Shaping a nanobody against an Acinetobacter invasion associated locus B family protein

A histidine, the only one in the site, sits on a β-strand of an invasion associated locus B family protein from Acinetobacter. Around it lie two phenylalanines, several charged side chains and a loop rich in polar residues. This surface was the target for a nanobody of 118 residues.

Target sequence, possibly a single domain of the protein: MSKGPISILHVNHQYIVNIGEKHLKDNPAFIHIDNKEILQEREGLFRNGSELIKQFKGGNYAFTRFQNNKKQLIENKISLDGFTDAFNDMEAQFSKLGADRNYSF

Starting nanobody: QVQLQESGGGLVQAGGSLRLSCAASGTDFSINLHGWYRQAPGKEREFVATIQKRRKTSYADSVKGRFTISRDNAKNTVYLQMNSLKPEDTAVYYCAVDSPRGFFETYWGQGTQVTVSS

Co-folded model of the target and the binder:
């Protein structure tokens, strides 16, 4: 995943949300939506991504921070404008194809 | 406005222990805490440890098993217990939070120096 700082993988009716890439081993990535609590997971891997997706749908901006494998701190501000529509389109295509989907933004 | 006060640093021999504290005002650690970071001279600042509202913790690989993060919600204070210290742990240690309104700014404390002699 070398695209946007956030990606969503939909497999087996579950959502995995990935924050960032090329993480320093075992370091967390952090994310919060607008002024909500900061969430973190090791290497940005949110295996139970449904709560976070609900926040994406209801939010204006996601803010992310992680440290990459070159020890650089990477920070992003990501607009959530249009997320719900893009997410619904991904869902429609998943249902049609019966296959895993990856959406990055 | 956010204010952070780190304390507890000092000079210690290798194998020793220190306990760092970071007390905050103007922010709520249960929402805005990133955790502890450190910076050695000539190096980039690096993540050390964090604790979430439900006490989920994460540690840098280099400190696992030696450092323990904890917090006291009533005092809006986070702690870093550092055991089995090594010369490589020598750095200025910072606590870090986001702005209460979220976005673009990380607030760093002034830091507390930890020096581990061999």
């Amino acid at each position: 995943m070398s695209k946007g700082p956030i990606s969503i993988l939909h497999v087996n009716h579950q959502y995995i949300v990935n924050i960032g890439e090329k993480h320093l081993k075992d370091n967390p990535a952090f994310i919060h939506i607008d002024n909500k609590e900061i969430l973190q997971e090791r290497e940005g891997l949110f295996r139970n991504g449904s709560e976070l997706i609900k926040q994406f749908k209801g939010g204006n901006y996601a803010f992310t921070r992680f440290q990459n494998n070159k020890k650089q701190l990477i920070e992003n501000k990501i607009s959530l404008d249009g997320f719900t529509d893009a997410f619904n389109d991904m869902e429609a295509q998943f249902s049609k194809l019966g296959a895993d989907r990856n959406y990055s933004f | 406005q956010v204010q952070l006060q780190e304390s507890g640093g000092g000079l210690v021999q290798a194998g020793g222990s220190l306990r760092l504290s970071c007390a905050a005002s103007g922010t709520d650690f249960s929402i805005n805490l990133h955790g502890w970071y450190r910076q050695a001279p000539g190096k980039e600042r690096e993540f050390v440890a964090t604790i979430q509202k439900r006490r989920k913790t994460s540690y840098a690989d280099s400190v696992k098993g030696r450092f323990t993060i904890s917090r006291d919600n009533a005092k809006n204070t986070v702690y870093l217990q550092m055991n089995s210290l090594k010369p490589e742990d020598t750095a200025v240690y910072y606590c870090a939070v986001d702005s209460p309104r979220g976005f673009f700014e990380t607030y760093w404390g002034q830091g507390t120096q930890v020096t581990v002699s061999s």

All structures and outcomes here were computed by structure prediction, and none was confirmed by experiment. Residues are numbered sequentially along each chain, not by an antibody scheme. Every edit was made in the binder, and each trial was compared with the current lead, the best design up to that point. The first lead was the starting nanobody, which could not be placed on the target with confidence.

Trial 1. With Q52Y, in CDR2, the nanobody was predicted to bind worse. Neither the glutamine nor the larger, aromatic tyrosine gave a reliable model of the complex, so there were no contacts to explain the decline. The starting design remained the current lead.

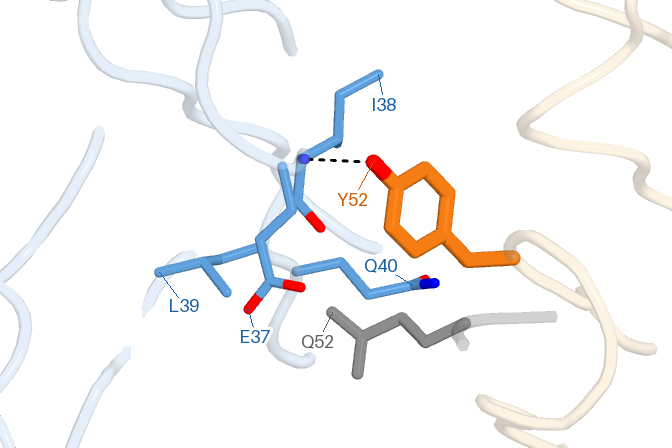
The Q52Y edit near target Glu37, Ile38, Leu39 and Gln40, with the old side chain in gray, the new one in orange and target residues in blue. Dashes in these pictures mark polar contacts in a single prediction; the discussion ignores those that don't recur across predictions.

Trial 2. The neighboring CDR2 edit K53R improved predicted binding. The nanobody now settled into a pose whose contacts could be read, although binder Arg53 itself made no consistent contact with the target. Arginine keeps lysine's positive charge but spreads it over a flat group with more hydrogen bond donors. That might suit an acidic neighbor such as target Glu37, but the contacts at this stage did not establish a cause. K53R was carried forward.

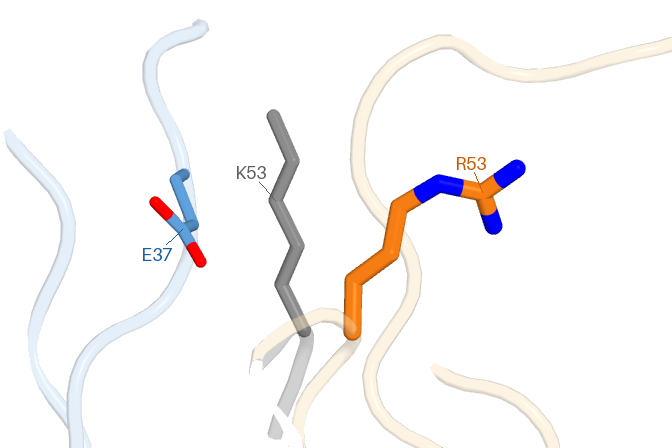
The K53R edit with target Glu37.

Trial 3. Two CDR3 edits, P100Y and F103M, together gave a design predicted to bind far worse. In the current lead, binder Pro100 rested against target His32, Asn35, Lys36 and Ile38, while binder Phe103 lay against target Phe63, Glu75, Asn76 and Lys77. After the edits, no dependable pose remained. Proline restricts the backbone, so replacing it may have loosened the loop, but the loss could not be assigned to either edit alone. Both were discarded.

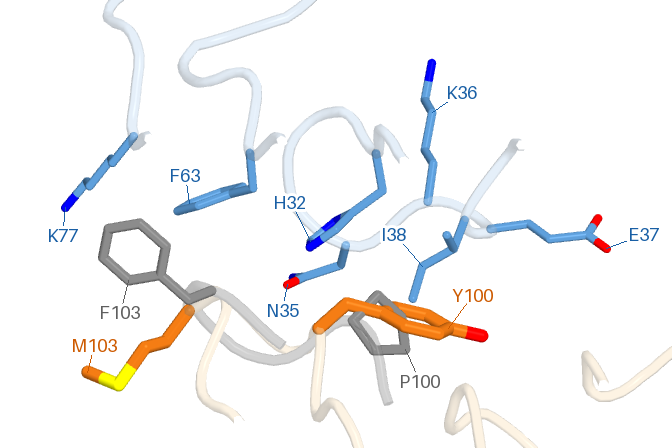
The P100Y and F103M edits with target His32, Asn35, Lys36, Glu37, Ile38, Phe63 and Lys77.

Trial 4. After D98Y, also in CDR3, the nanobody was predicted to bind far better. Binder Asp98 had formed a salt bridge with target Arg65, and the tyrosine gave this up to pack against target Phe30. Other contacts shifted too. Binder Leu33 gained packing with target Gln40, binder Gln52 with target Leu39, and the backbone of binder Phe104 formed a hydrogen bond to target Arg65. Binder Ser58 lost its contacts with target Pro28 and Gln40. A likely reading is that covering an aromatic surface with another ring was worth more than the ion pair, which had to compete with water. D98Y joined the current lead.

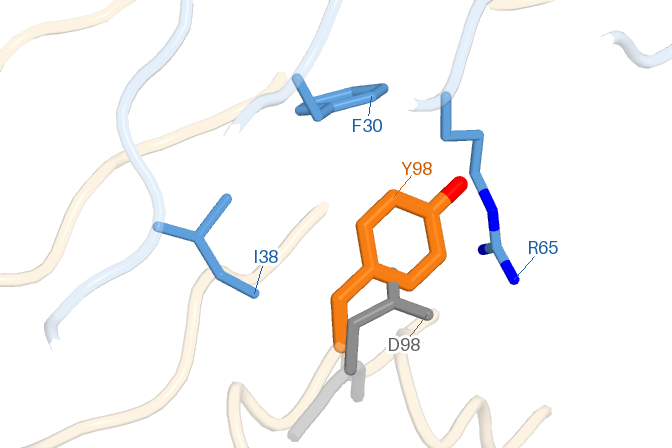
The D98Y edit with target Phe30, Ile38 and Arg65.

Trial 5. T106D, toward the end of CDR3, improved predicted binding. Binder Thr106 had hydrogen bonded to target Arg65, and the aspartate turned that contact into a salt bridge. Binder Phe104 lost its backbone hydrogen bond to the same arginine and its packing against target Ile31, yet the balance was favorable. Target Arg65 thus regained an acidic partner, apparently from a position that left the tyrosine free to cover target Phe30. The edit was kept.

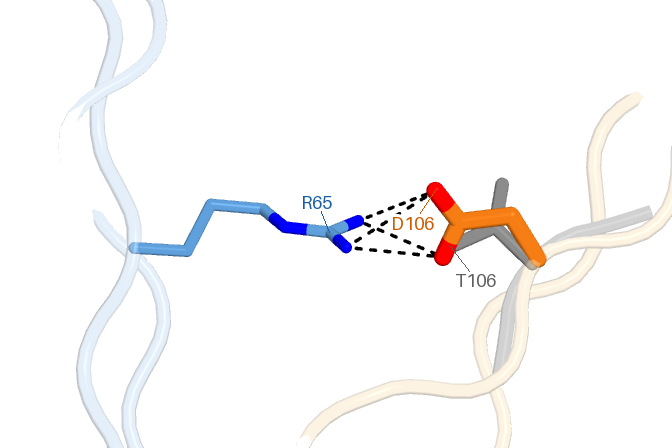
The T106D edit with target Arg65.

Trial 6. Y59M, in CDR2, left predicted binding essentially unchanged. Binder Tyr59 had only grazed target Asp26, and the methionine brushed target Asp26 and Arg42 just as lightly. With so little of the ring engaged, a flexible chain probably had little to lose or gain. The current lead kept its tyrosine.

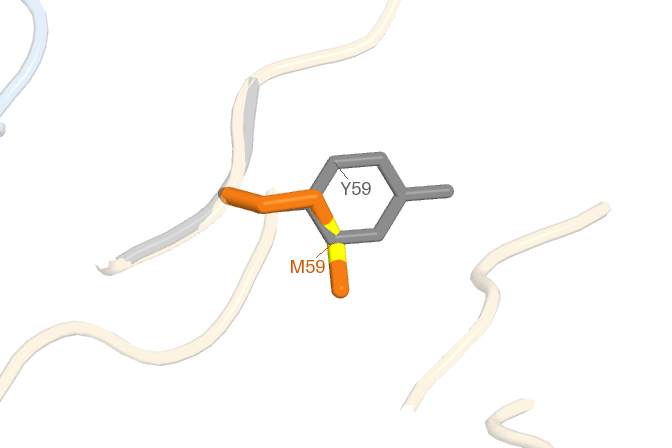
The Y59M edit, with no target residue near enough to be drawn.

Trial 7. Predicted binding was about the same with G102N, in CDR3. Binder Gly102 had lain at the fringe of target His32, Asn35 and Phe63, and the asparagine found no lasting partner. The loop seemed to have room for a side chain here without offering it anything useful to do. The edit was not kept.

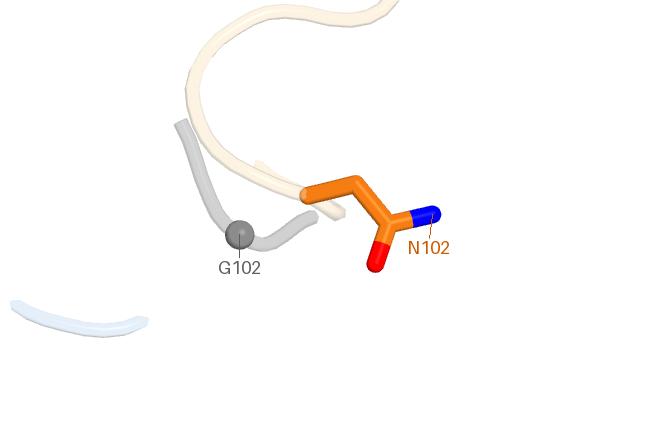
The G102N edit, with no target residue within drawing range.

Trial 8. The CDR2 edit K56T reduced predicted binding. Binder Lys56 had made two polar contacts, a hydrogen bond from its backbone to target Gln40 and a salt bridge from its side chain to target Glu41. Threonine preserved the backbone bond but, being short and neutral, could not replace the salt bridge. This suggested that the long, positively charged side chain contributed in its own right, and the lysine stayed.

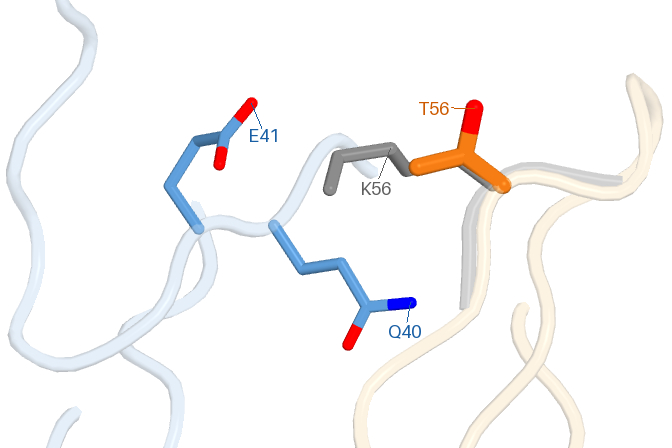
The K56T edit with target Gln40 and Glu41.

Trial 9. A design combining Q52N in CDR2 with Y98R in CDR3 was predicted to bind far worse. Binder Gln52 had packed against target Leu39 and Gln40 and hydrogen bonded to the backbone of the latter, while binder Tyr98 had covered target Phe30. The edited nanobody could no longer be placed reliably. Removing the ring and putting a positive charge near target Arg65 was a plausible cause, given trial 4, but the shorter side chain at binder position 52 may also have contributed. Neither edit was carried forward.

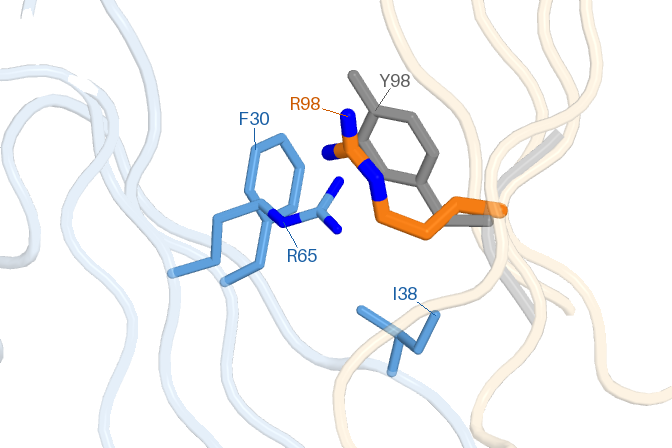
The Y98R edit with target Phe30, Ile38 and Arg65.

Trial 10. Q52D and F103G, made together, left predicted binding roughly where it was. Binder Asp52 lost the glutamine's hydrogen bond and only skimmed target Ile38, Leu39 and Gln40. Binder Gly103 lost all the packing of the phenylalanine ring but retained the backbone hydrogen bond to target His32. Meanwhile, binder Arg54 gained packing with target Glu37 and a salt bridge with target Glu51, and binder Ser58 regained its hydrogen bond to target Gln40. Gains in CDR2 may have offset losses in CDR3, or neither may have mattered much. The current lead stood.

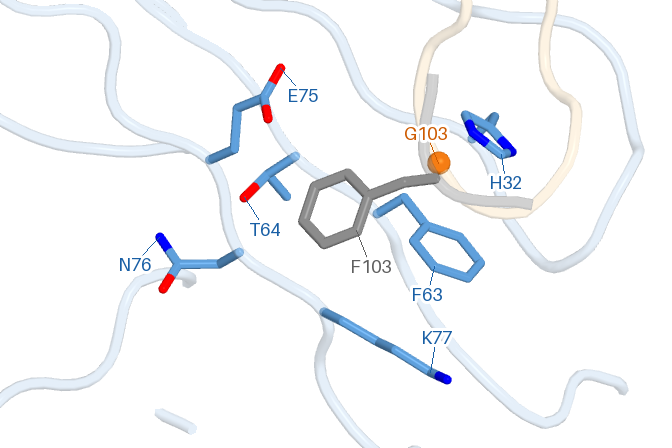
The F103G edit with target His32, Phe63, Thr64, Glu75, Asn76 and Lys77.

Trial 11. F103W made no appreciable difference to predicted binding. Tryptophan kept the backbone hydrogen bond to target His32 and lay against the same target residues as phenylalanine had: Phe63, Glu75, Asn76 and Lys77. The patch apparently accommodated a larger ring without rewarding it, and the edit was set aside.

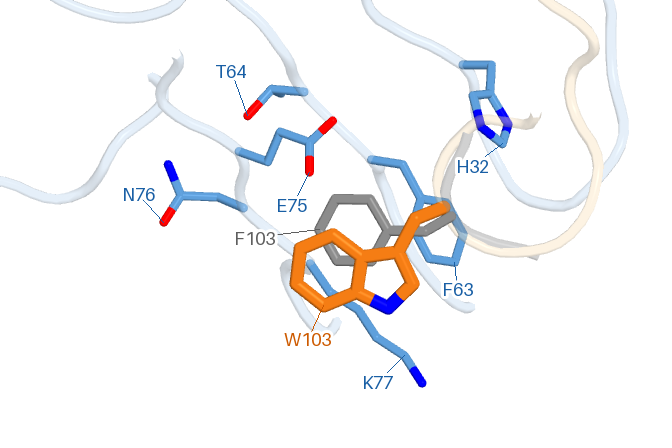
The F103W edit with target His32, Phe63, Thr64, Glu75, Asn76 and Lys77.

Trial 12. Pairing Y59F in CDR2 with P100L in CDR3 greatly reduced predicted binding. Binder Phe59 stayed peripheral, much like the tyrosine. Binder Leu100 still packed against target His32, Asn35 and Ile38 but lost Lys36, and the backbone hydrogen bond from binder Phe103 to target His32 disappeared. Since position 59 had tolerated methionine, suspicion fell on the loss of proline, whose ring may have held CDR3 in shape for that bond. This remained an inference because P100L was not tested alone. Both edits were dropped.

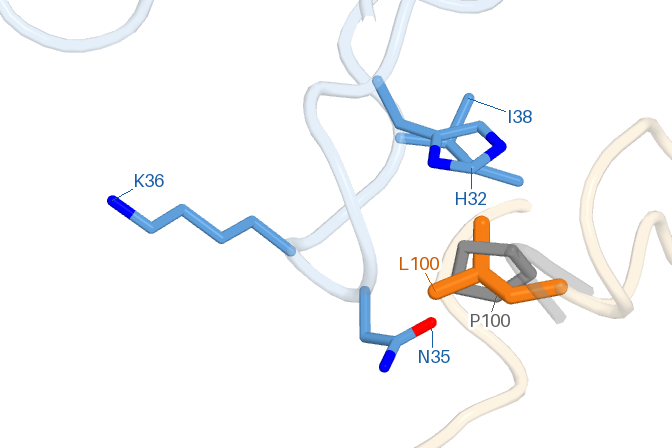
The P100L edit with target His32, Asn35, Lys36 and Ile38.

Trial 13. With Q52D and S58L, both in CDR2, the nanobody was predicted to bind better. Binder Ser58 had made only glancing contact with target Pro28 and Gln40, whereas leucine packed against both and reached target Glu41 and Arg42. Even charged residues have nonpolar stems on which a leucine can rest. Binder Asp52 again gave up the glutamine's packing and hydrogen bond. Binder Ile31 and Arg54 gained packing with target Glu37, and Arg54 formed a salt bridge with target Glu51. The Arg54 contacts had also appeared in trial 10, hinting that Q52D repositioned the loop, but the improvement could be credited only to the pair. Both edits entered the current lead.

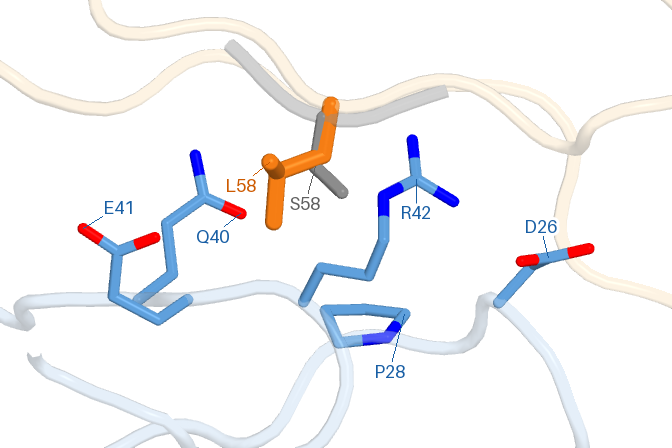
The S58L edit with target Asp26, Pro28, Gln40, Glu41 and Arg42.

Trial 14. L58Y gave a design predicted to bind far worse. The tyrosine still packed against target Gln40, Glu41 and Arg42 and even added a hydrogen bond to Glu41, but it lost target Pro28. Binder Lys56 also lost its packing with target Gln40 and Glu41, and binder Ile31 lost target Glu37. The long, rigid side chain probably fitted poorly and displaced its neighbors, at a cost that one new hydrogen bond could not repay. Leucine was retained.

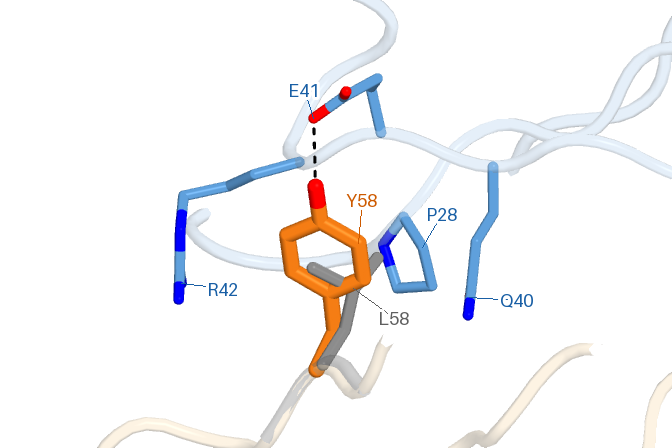
The L58Y edit with target Pro28, Gln40, Glu41 and Arg42.

Trial 15. Predicted binding held steady with F103Q. The glutamine kept the backbone hydrogen bond to target His32 and the packing with target Phe63 and Glu75. In place of the ring's packing with target Asn76 and Lys77, it hydrogen bonded to the backbones of target Thr64 and Asn76. Polar contacts seemed an even trade for the aromatic ones, and the current lead was unchanged.

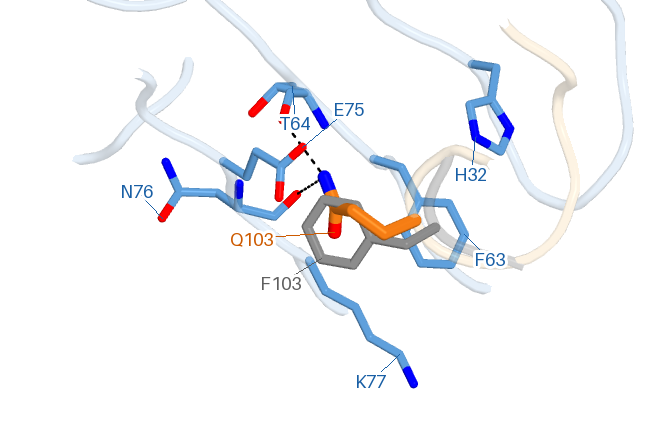
The F103Q edit with target His32, Phe63, Thr64, Glu75, Asn76 and Lys77.

Trial 16. Y59K had little effect on predicted binding. In the current lead, the backbone of binder Tyr59 now hydrogen bonded to target Arg42. With lysine that bond was absent, and the new residue only grazed target Asp26, forming no salt bridge. Neither the bond nor the side chain appeared to carry much weight, and the edit was not adopted.

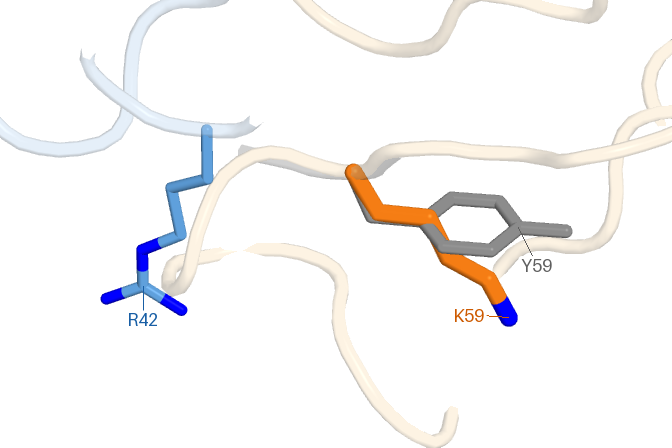
The Y59K edit with target Arg42.

Trial 17. The nanobody carrying F103I was predicted to bind about as well as the current lead. Isoleucine kept the backbone hydrogen bond to target His32 and packed against target Phe63 and Glu75, though not Asn76 or Lys77. Binder Asp52 gained packing with target Gln40. Aromatic, polar and branched side chains had now all served at position 103, suggesting that the backbone bond they shared mattered more than their differences. Phenylalanine stayed.

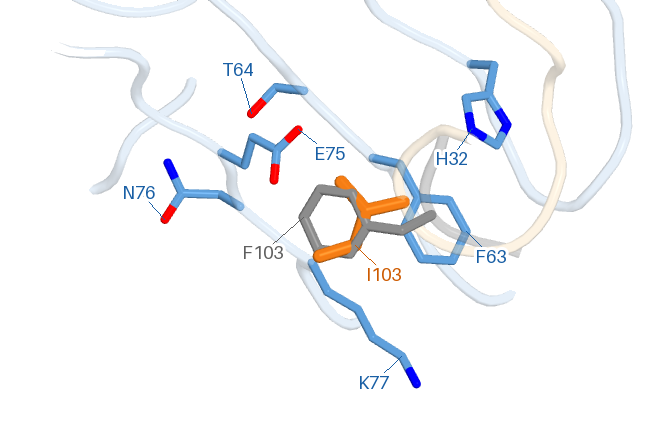
The F103I edit with target His32, Phe63, Thr64, Glu75, Asn76 and Lys77.

Trial 18. T57Q, in CDR2, left predicted binding about level. Binder Thr57 had scarcely reached target Gln40, and the longer glutamine made no stable contact. Binder Asp52 gained packing with target Gln40, while binder Pro100 lost target Asn35. The side chain at position 57 probably faced mostly away from the interface, and the edit was not kept.

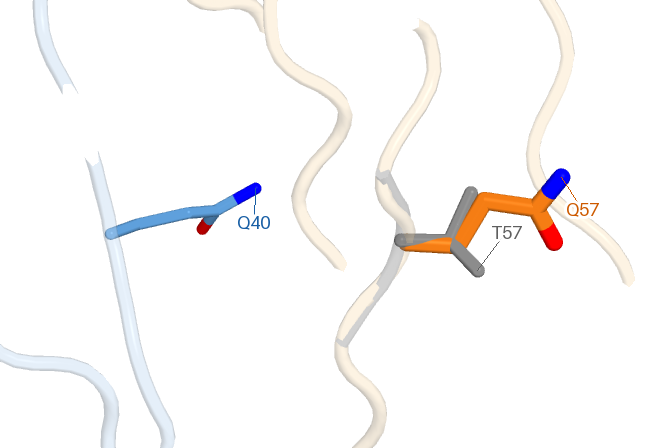
The T57Q edit with target Gln40.

Trial 19. With I51R, at the start of CDR2, predicted binding was essentially unchanged. Isoleucine and arginine alike made only marginal contact with target Gln40, so the added charge found no partner on the target. Binder Asp52 gained packing with target Gln40 and binder Arg54 with target Leu39, without a net benefit. The edit was left out.

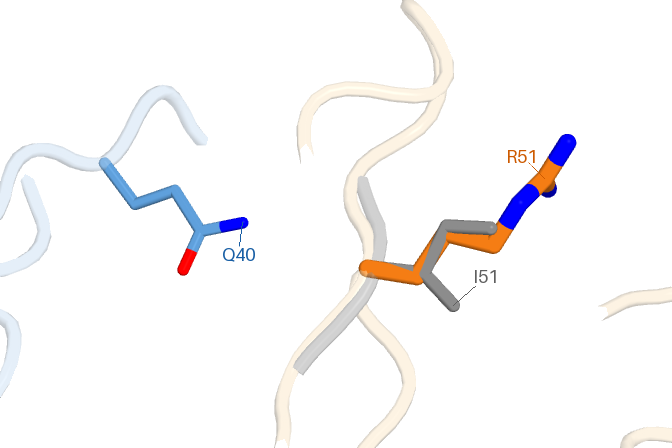
The I51R edit with target Gln40.

The best design overall was the one from trial 13, carrying Q52D, K53R, S58L, D98Y and T106D. It was predicted to bind far better than the starting nanobody, and its interface was modelled with confidence.

Final nanobody: QVQLQESGGGLVQAGGSLRLSCAASGTDFSINLHGWYRQAPGKEREFVATIDRRRKTLYADSVKGRFTISRDNAKNTVYLQMNSLKPEDTAVYYCAVYSPRGFFEDYWGQGTQVTVSS

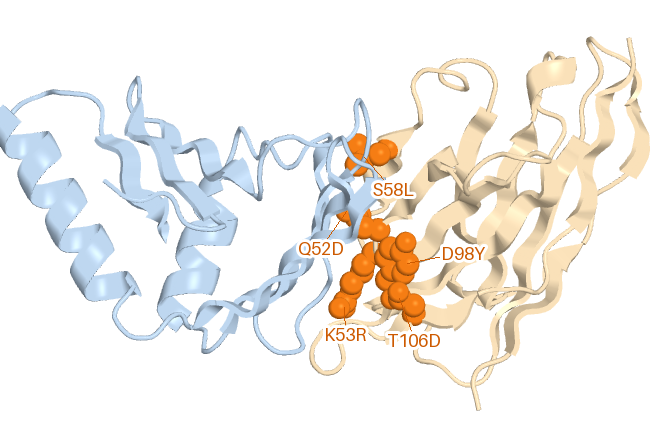
The final complex, with the target in pale blue, the binder in pale orange and the side chains that differ from the start as orange spheres.

Against this target, the predictions favored nonpolar cover for the strand bearing Phe30 and His32, with matched charges around it. In CDR3, that meant an aromatic side chain at binder position 98 against target Phe30, and an acid at 106 to pair with target Arg65. It also meant keeping binder Pro100, with the backbones of positions 102 and 103 bonded to target His32. Binder Leu33 and Phe104 also covered target Phe30 and Ile38 in the model, though neither was varied.

In CDR2, the predictions favored positive charges facing the target's glutamates. Binder Lys56 paired with target Glu41, arginine was preferred to lysine at 53 and finally rested against target Glu37, and the unvaried binder Arg54 bridged to target Glu37 and Glu51. A medium-sized nonpolar side chain at 58, introduced along with aspartate at 52, covered target Pro28 and Gln40 through Arg42. Binder positions 51, 57, 59, 102 and 103 tolerated the single edits tried but gained nothing from them.

The predictions argued against tyrosine at binder position 58 and against losing the long, charged side chain at 56. They also disfavored tyrosine at 52, though without a reliable pose. Replacing Pro100 or putting arginine at 98 looked best avoided as well, with the caution that each was tested only alongside another edit.